The target is a cupin domain-containing protein from Bacillota: MTNYNADYYIEKLGLQPHYEGGWYKFIWKTDKEIPKSILGNAYSGDRPSATVIFYLLKAGETSAWHKLRSAEIWFWHAGGSLKMILGGSGKLPNKEKEIILGNKIDKGQQFQAIVPADVWQTSTPCVGEDFVLVSCVVSPGFHVDEFLFPEK

The starting binder is a nanobody (VHH): QVQLVESGGGLVQAGGSLRLSCAASGFTGSILSMAWYRQAPGKEREWVAAIYILEEDIRYADSVKGRFTISRDNAKNTVYLQMNSLKPEDTAVYYCNVRLGYIGRPNKDYWGQGTQVTVSA

This is the structural model for those sequences.
């Protein structure tokens, strides 16, 4: 019986460390861009309308508290369940909502989670899970200029 | 201490080529972008080209598209600017910029000391 572990996916998919934590691979972005004039002053330039990555967290790893100016959708693919905490849109994160991503729908887990624009988020595999593999879609597309860590 | 070491500048005839390099060292954060800027006498510093690491995206200023190529060597933390078909208006001090990210801290830009490029007519 073959059960793929985190290191298999990291190697096979070519995942690399992400500076928020975890492992990622850029997959794709839209060909068309949205002009900065439409996006507004929160953005430093034009952006693709969407970007897509693979993202993986091992047991004990965390997607650190961060905020995007764009909305983000997480799509569960493999491994165990993932706990996501949404922290509101204030200056600092304040735990407001918990979402569990996974495939056990009868236990209230979700295949997808939507993180609204300007909402603080953090994620980690639930206790006892070896890893979680997801895709993340960011729209308007991801750029580090719209990625923020909390300031103490 | 973060150090950016630029090289490759010099004097060249119009139509010629130069290759700039910038090696980054002395850091513990993640490189988020590597870029080239330039500043001609009496002008503001202007962006030339950038590589955005997480985005896997390369961008050029309109004035250099098709003539300049930015590239990097991950193993050496080095960014290059291949400058072809040089024009007198490309004359400037060229600066390397590296943006570093640290978990839980603001991103930080670092600048090289600059390397002079002079293109004679």
């Amino acid at each position: 019986m073959t059960n793929y572990n985190a290191d298999y996916y990291i190697e096979k998919l070519g995942l690399q460390p992400h500076y928020e934590g975890g492992w990622y691979k850029f997959i794709w972005k839209t060909d068309k861009e949205i002009p900065k004039s439409i996006l507004g002053n929160a953005y430093s330039g034009d952006r693709p309308s969407a970007t897509v990555i693979f993202y993986l967290l091992k047991a004990g790893e965390t997607s650190a508290w961060h905020k995007l100016r764009s909305a983000e959708i997480w799509f569960w693919h493999a491994g165990g369940s993932l706990k996501m905490i949404l922290g509101g849109s204030g200056k600092l994160p304040n735990k407001e909502k918990e979402i569990i991503l996974g495939n056990k729908i009868d236990k209230g887990q979700q295949f997808q989670a939507i993180v609204p624009a300007d909402v603080w988020q953090t994620s980690t595999p639930c206790v006892g899970e070896d890893f979680v593999l997801v895709s993340c879609v960011v729209s308007p597309g991801f750029h580090v200029d719209e990625f923020l860590f909390p300031e103490k | 201490q973060v150090q950016l070491v630029e090289s490759g500048g010099g004097l060249v005839q119009a139509g010629g080529s130069l290759r700039l390099s910038c090696a980054a060292s002395g850091f513990t954060g993640s490189i988020l972008s590597m870029a080239w800027y330039r500043q001609a006498p009496g002008k503001e510093r202007e962006w030339v080209a950038a590589i955005y690491i997480l985005e896997e995206d390369i961008r050029y200023a309109d004035s250099v598209k098709g003539r300049f190529t930015i590239s990097r060597d991950n193993a050496k933390n080095t960014v290059y600017l291949q400058m072809n078909s040089l024009k007198p208006e490309d004359t400037a001090v060229y600066y390397c910029n590296v943006r570093l990210g640290y978990i839980g801290r603001p991103n930080k830009d670092y600048w090289g000391q600059g390397t002079q490029v002079t293109v004679s007519a």

Numbering runs sequentially along each chain and follows no antibody scheme. The site combines target strand residues, including H18, Y24, F26 and K29, with loops bearing Y19, E20, E33 and the stretch from F142 to D145. The nanobody's CDR2 covers much of this aromatic-rich surface and forms salt bridges with target K29 and E33. In CDR1, L32 rests against target Y19 and V144, while CDR3 reaches Y19, E20 and D145. All structures and binding effects described here are computed; none were measured.

## Round 1: position 102

Changing Y to N at position 102, in CDR3, leaves predicted binding about the same. The tyrosine only grazes target Y19 and F149, and asparagine keeps a faint contact with F149. Binder I103 gains packing against F149, with no net benefit. The starting sequence remains the working design.

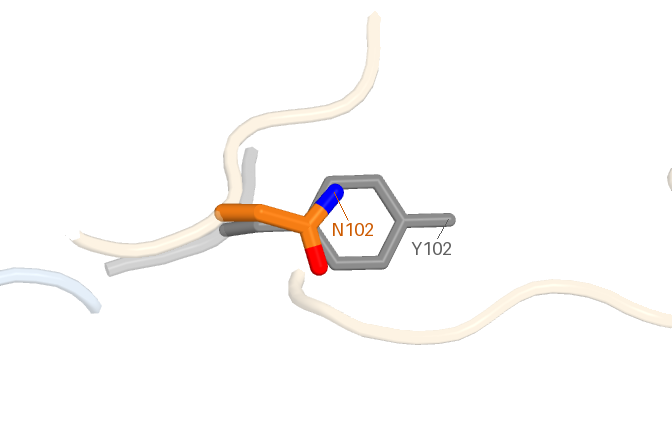
Y to N at position 102, with the old side chain gray and the new one orange; target residues, blue in close-ups, are too distant to appear here. Here and below, any dashes link polar atoms that lie close in one sampled model; the text follows the consensus of the predictions, so the two can differ.

## Round 2: position 99

The substitution of R to H at position 99, in CDR3, is disfavored by the calculation. Arginine forms a salt bridge with target D145, whereas the variant cannot be placed reliably. Histidine, shorter and mostly uncharged, probably cannot sustain that pairing. R99 stays.

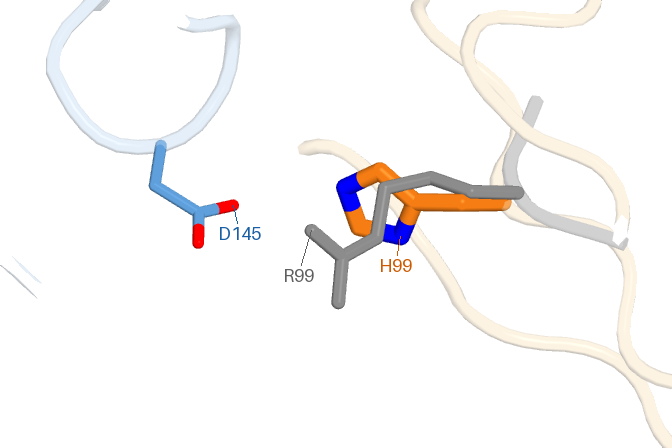
R to H at position 99, beside target D145.

## Round 3: position 101

With G to Q at position 101, the nanobody is far less likely to bind, by the model. This CDR3 glycine only brushes target Y19, and the variant has no dependable pose, so contacts do not explain the loss. The loop may need glycine's small size or backbone freedom, and G101 is kept.

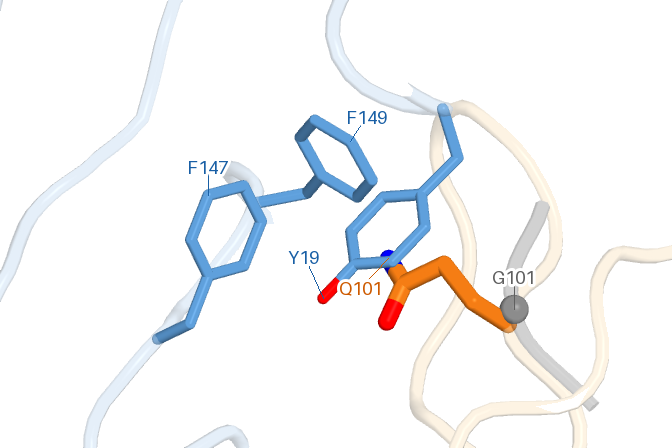
G to Q at position 101, with target Y19, F147 and F149.

## Round 4: position 54

In CDR2, L to K at position 54 is predicted to be severely damaging. Leucine nestles among target H18, Y19, Y24, F142 and V144; with lysine, no convincing complex emerges. The cost of burying a charge in this largely nonpolar patch is a likely cause. L54 remains.

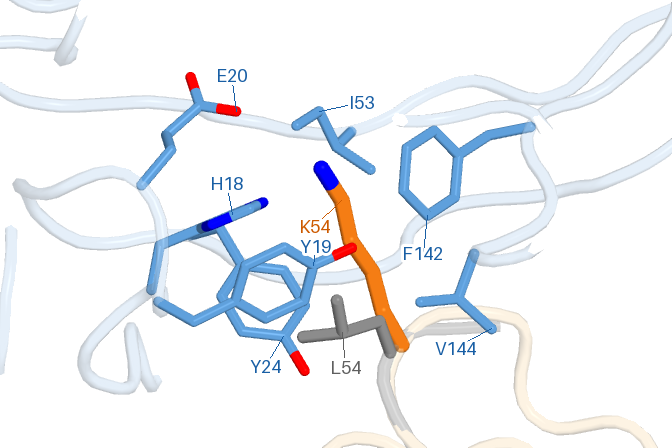
L to K at position 54, among target residues including H18, Y19, Y24, F142 and V144.

## Round 5: position 102

The modelled interaction gets weaker with Y to P at position 102, and the substitution is dropped. Tyrosine has only marginal contact with target Y19 and F149, yet the proline variant's placement is uncertain. Since asparagine is tolerated, the trouble plausibly lies in proline's constraint on the backbone.

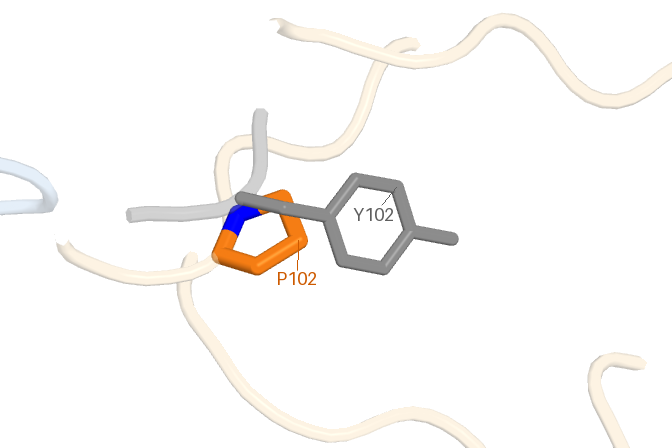
Y to P at position 102, with no target residue near enough to draw.

## Round 6: position 102

Y to I at position 102 is predicted to be tolerated, without a gain. Isoleucine skims target Y19 and F149 much as tyrosine does, suggesting that this side chain contributes little to the interface. The working design keeps Y102.

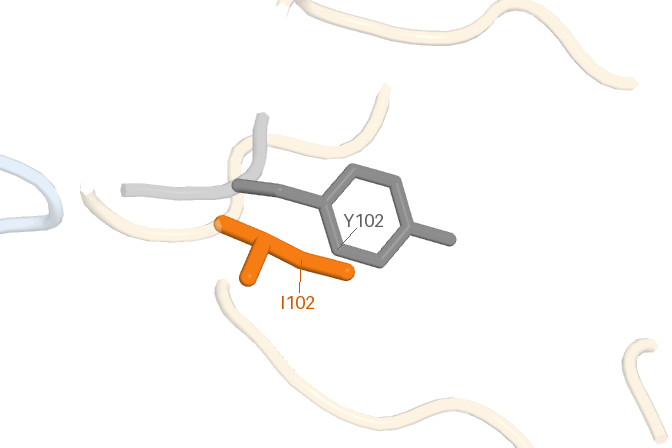
Y to I at position 102, with no target residue within drawing range.

## Round 7: position 54

The calculation strongly disfavors L to S at position 54. Leucine's fit against the target patch around Y24 and F142 gives way to an unresolved binding mode. Serine is small and polar, so together with lysine it suggests a need for nonpolar bulk here. Leucine is retained.

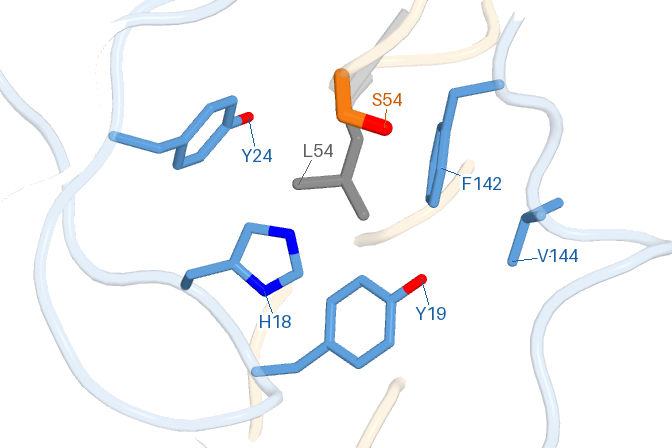
L to S at position 54, with target H18, Y19, Y24, F142 and V144.

## Round 8: position 54

L to I at position 54 is computed to be roughly neutral. Isoleucine still lies against target Y19, Y24 and F142, though it gives up leucine's packing with H18 and V144. Covering those aromatic rings with a similarly sized hydrophobic group appears sufficient. With nothing gained, L54 stays.

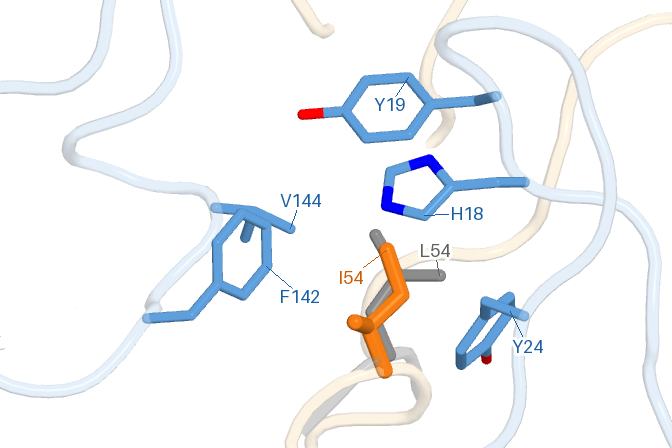
L to I at position 54, shown with target H18, Y19, Y24, F142 and V144.

## Round 9: position 52

Y to W at position 52, in CDR2, is favored by the calculation. Tyrosine already leans against target H143; tryptophan preserves that packing and adds a hydrogen bond to the same residue. The indole offers a broad ring face and an NH donor, which probably suit the histidine better. W52 enters the working design.

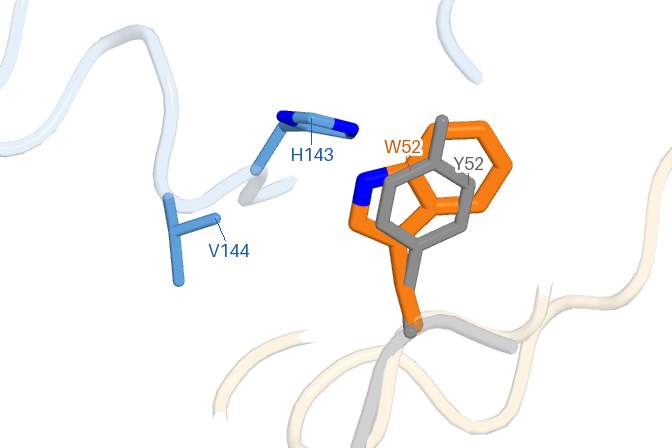
Y to W at position 52, beside target H143 and V144.

## Round 10: positions 57 and 107

Together, D to S at position 57 and N to Q at position 107 are predicted to be advantageous. In CDR2, serine gives up aspartate's salt bridge to target K29, leaving only a light touch. In CDR3, asparagine merely grazes target Y19 and V144, whereas glutamine sits against V144 and hydrogen-bonds to its backbone.

Glutamine's extra methylene may supply the reach for these contacts, but neither substitution is tested alone, so the gain belongs to the pair. Both are carried forward.

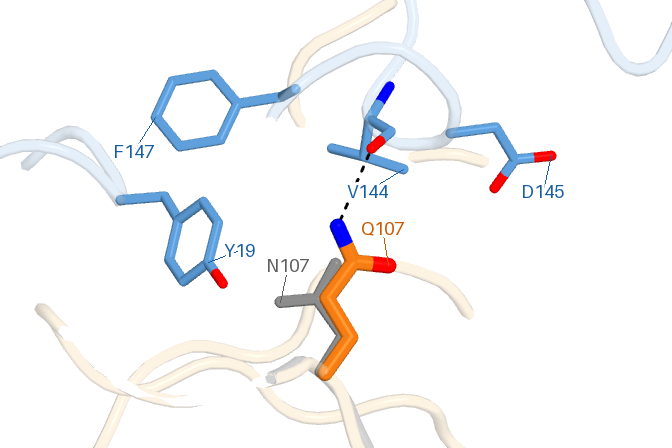
N to Q at position 107, with target Y19, V144, D145 and F147.

## Round 11: positions 104 and 105

Combining G to F at position 104 with R to Y at position 105 is computed to be highly unfavorable. Both original CDR3 residues make only glancing contacts, G104 with target F149 and P150, and R105 with Y19 and F149. The variant yields no trustworthy pose. The added rings may crowd or reshape the loop, although their effects cannot be separated here. Neither is kept.

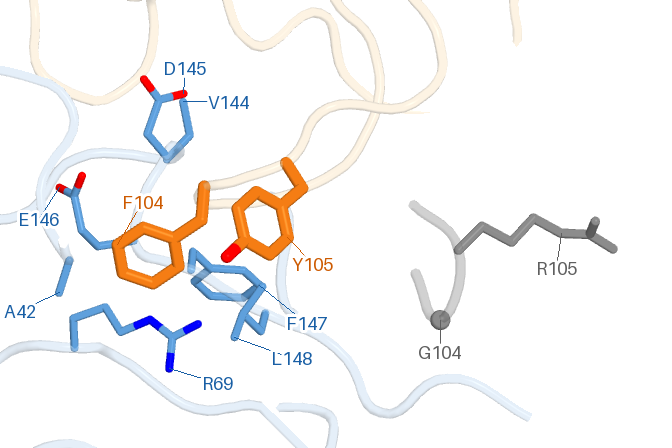
G to F at position 104 and R to Y at position 105, laid onto the earlier design's pose, with target residues including R69 and V144 through L148.

## Round 12: position 105

The modelled interaction gets stronger with R to E at position 105. Where arginine only skirts target Y19 and F149, glutamate forms a salt bridge with target K152 and a backbone hydrogen bond to Y19. Binder Q107 also gains packing against Y19. Reversing the charge complements the lysine and may help seat the whole loop. E105 joins the working design.

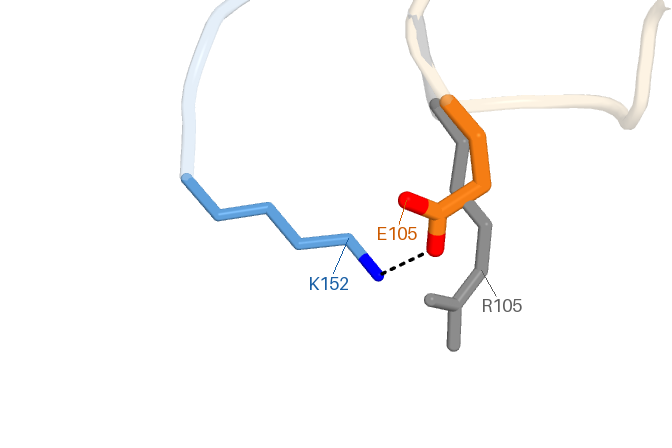
R to E at position 105, beside target K152.

## Round 13: position 103

I to V at position 103, in CDR3, makes little difference to the prediction. In the working design, isoleucine now rests on target F149, and valine does the same. The smaller branched side chain apparently supplies enough nonpolar surface, but I103 is retained.

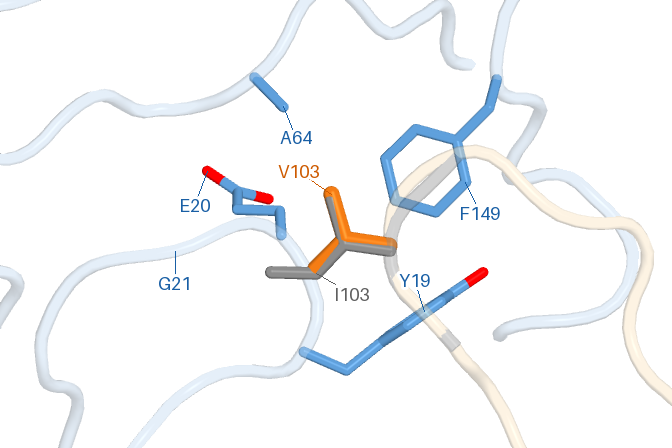
I to V at position 103, with target Y19, E20, G21, A64 and F149.

## Round 14: positions 52 and 55

With W to Y at position 52 and E to W at position 55, the design is much less likely to bind, by the model. Beforehand, W52 packs and hydrogen-bonds with target H143, while its CDR2 neighbor E55 lies along F142 and H143 and hydrogen-bonds to the V144 backbone. Afterward, no reliable arrangement is found.

The reversion undoes an earlier gain, and tryptophan at 55 may be too bulky and unable to reproduce glutamate's hydrogen bond. Their shares of the loss are unknown, and both are discarded.

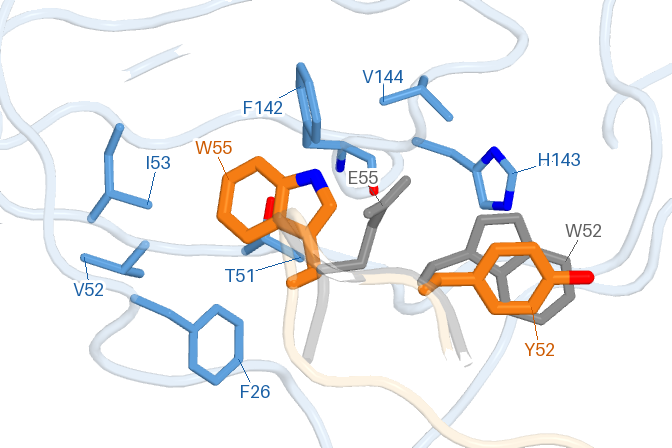
W to Y at position 52 and E to W at position 55, laid onto the earlier design's pose, with target residues including F26, F142, H143 and V144.

## Round 15: position 104

G to I at position 104 is heavily disfavored by the calculation. Glycine lightly touches target F149, P150 and K152. Isoleucine retains only the faint F149 contact, and binder E105 loses its salt bridge to K152. Glycine may allow the loop shape that positions E105, which would also fit the result for the pair containing F104. G104 stays.

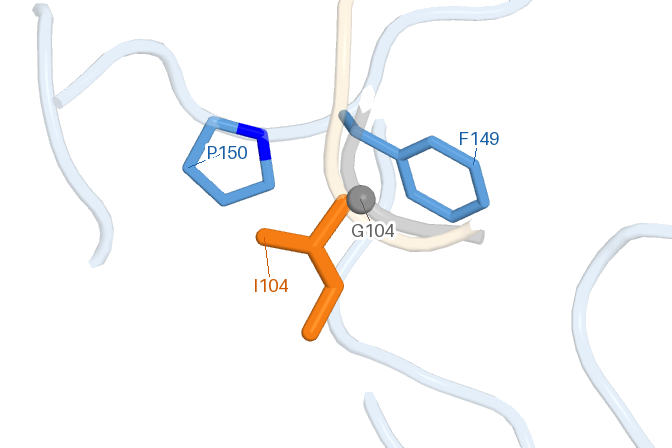
G to I at position 104, near target F149 and P150.

## Round 16: position 103

The modelled interaction gets far weaker with I to G at position 103. Isoleucine's packing against target F149 dwindles to slight contacts with Y19 and F149, and binder Q107 loses its packing against Y19. Given that valine is tolerated, a nonpolar side chain here probably anchors the loop. The working design keeps I103.

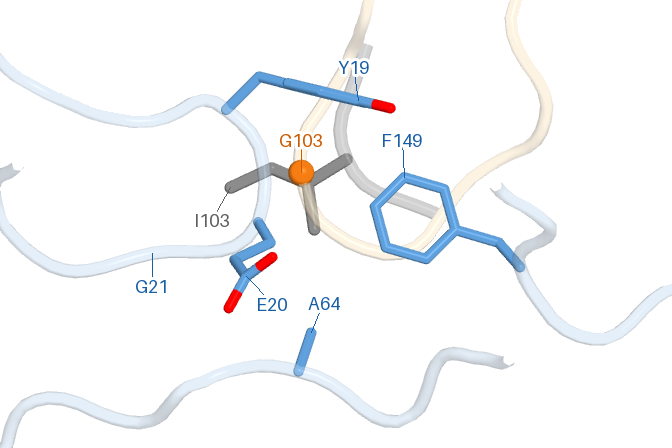
I to G at position 103, with target Y19, E20, G21, A64 and F149.

## What this target wants

The best design overall is the one from round 12: QVQLVESGGGLVQAGGSLRLSCAASGFTGSILSMAWYRQAPGKEREWVAAIWILEESIRYADSVKGRFTISRDNAKNTVYLQMNSLKPEDTAVYYCNVRLGYIGEPQKDYWGQGTQVTVSA

It carries W52, S57, E105 and Q107 as its changes from the start. The calculation favors it by a wide margin over the starting design, although confidence in its predicted interface is moderate.

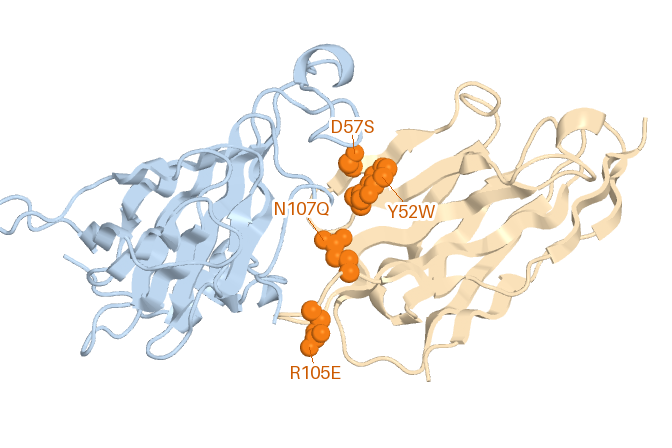
The whole final complex, with the target pale blue, the binder pale orange and the side chains that differ from the start as orange spheres.

The predictions favor a binder that covers the target's exposed nonpolar residues and adds well-placed polar contacts. In CDR2, that means tryptophan at 52 for target H143, and leucine or isoleucine at 54 for Y24 and F142. Binder E55 supplies packing and a hydrogen bond to the target V144 backbone, though it is never varied alone. Binder L32 against Y19 and V144, E56 against F26, and R59 paired with E33 persist in the model, but their importance is untested.

In CDR3, the predictions favor arginine at 99 for target D145, glutamate at 105 for K152, and isoleucine or valine at 103 for F149. Glutamine at 107 engages target Y19 and V144, with its benefit seen only alongside serine at 57. Position 102 has more latitude, accepting tyrosine, asparagine or isoleucine.

The calculations argue against lysine or serine at 54, histidine at 99, proline at 102 and removing the side chain at 103. They also favor keeping glycine at 101 and 104, where direct contact is slight but every variant tried with a larger residue is predicted to be severely damaging.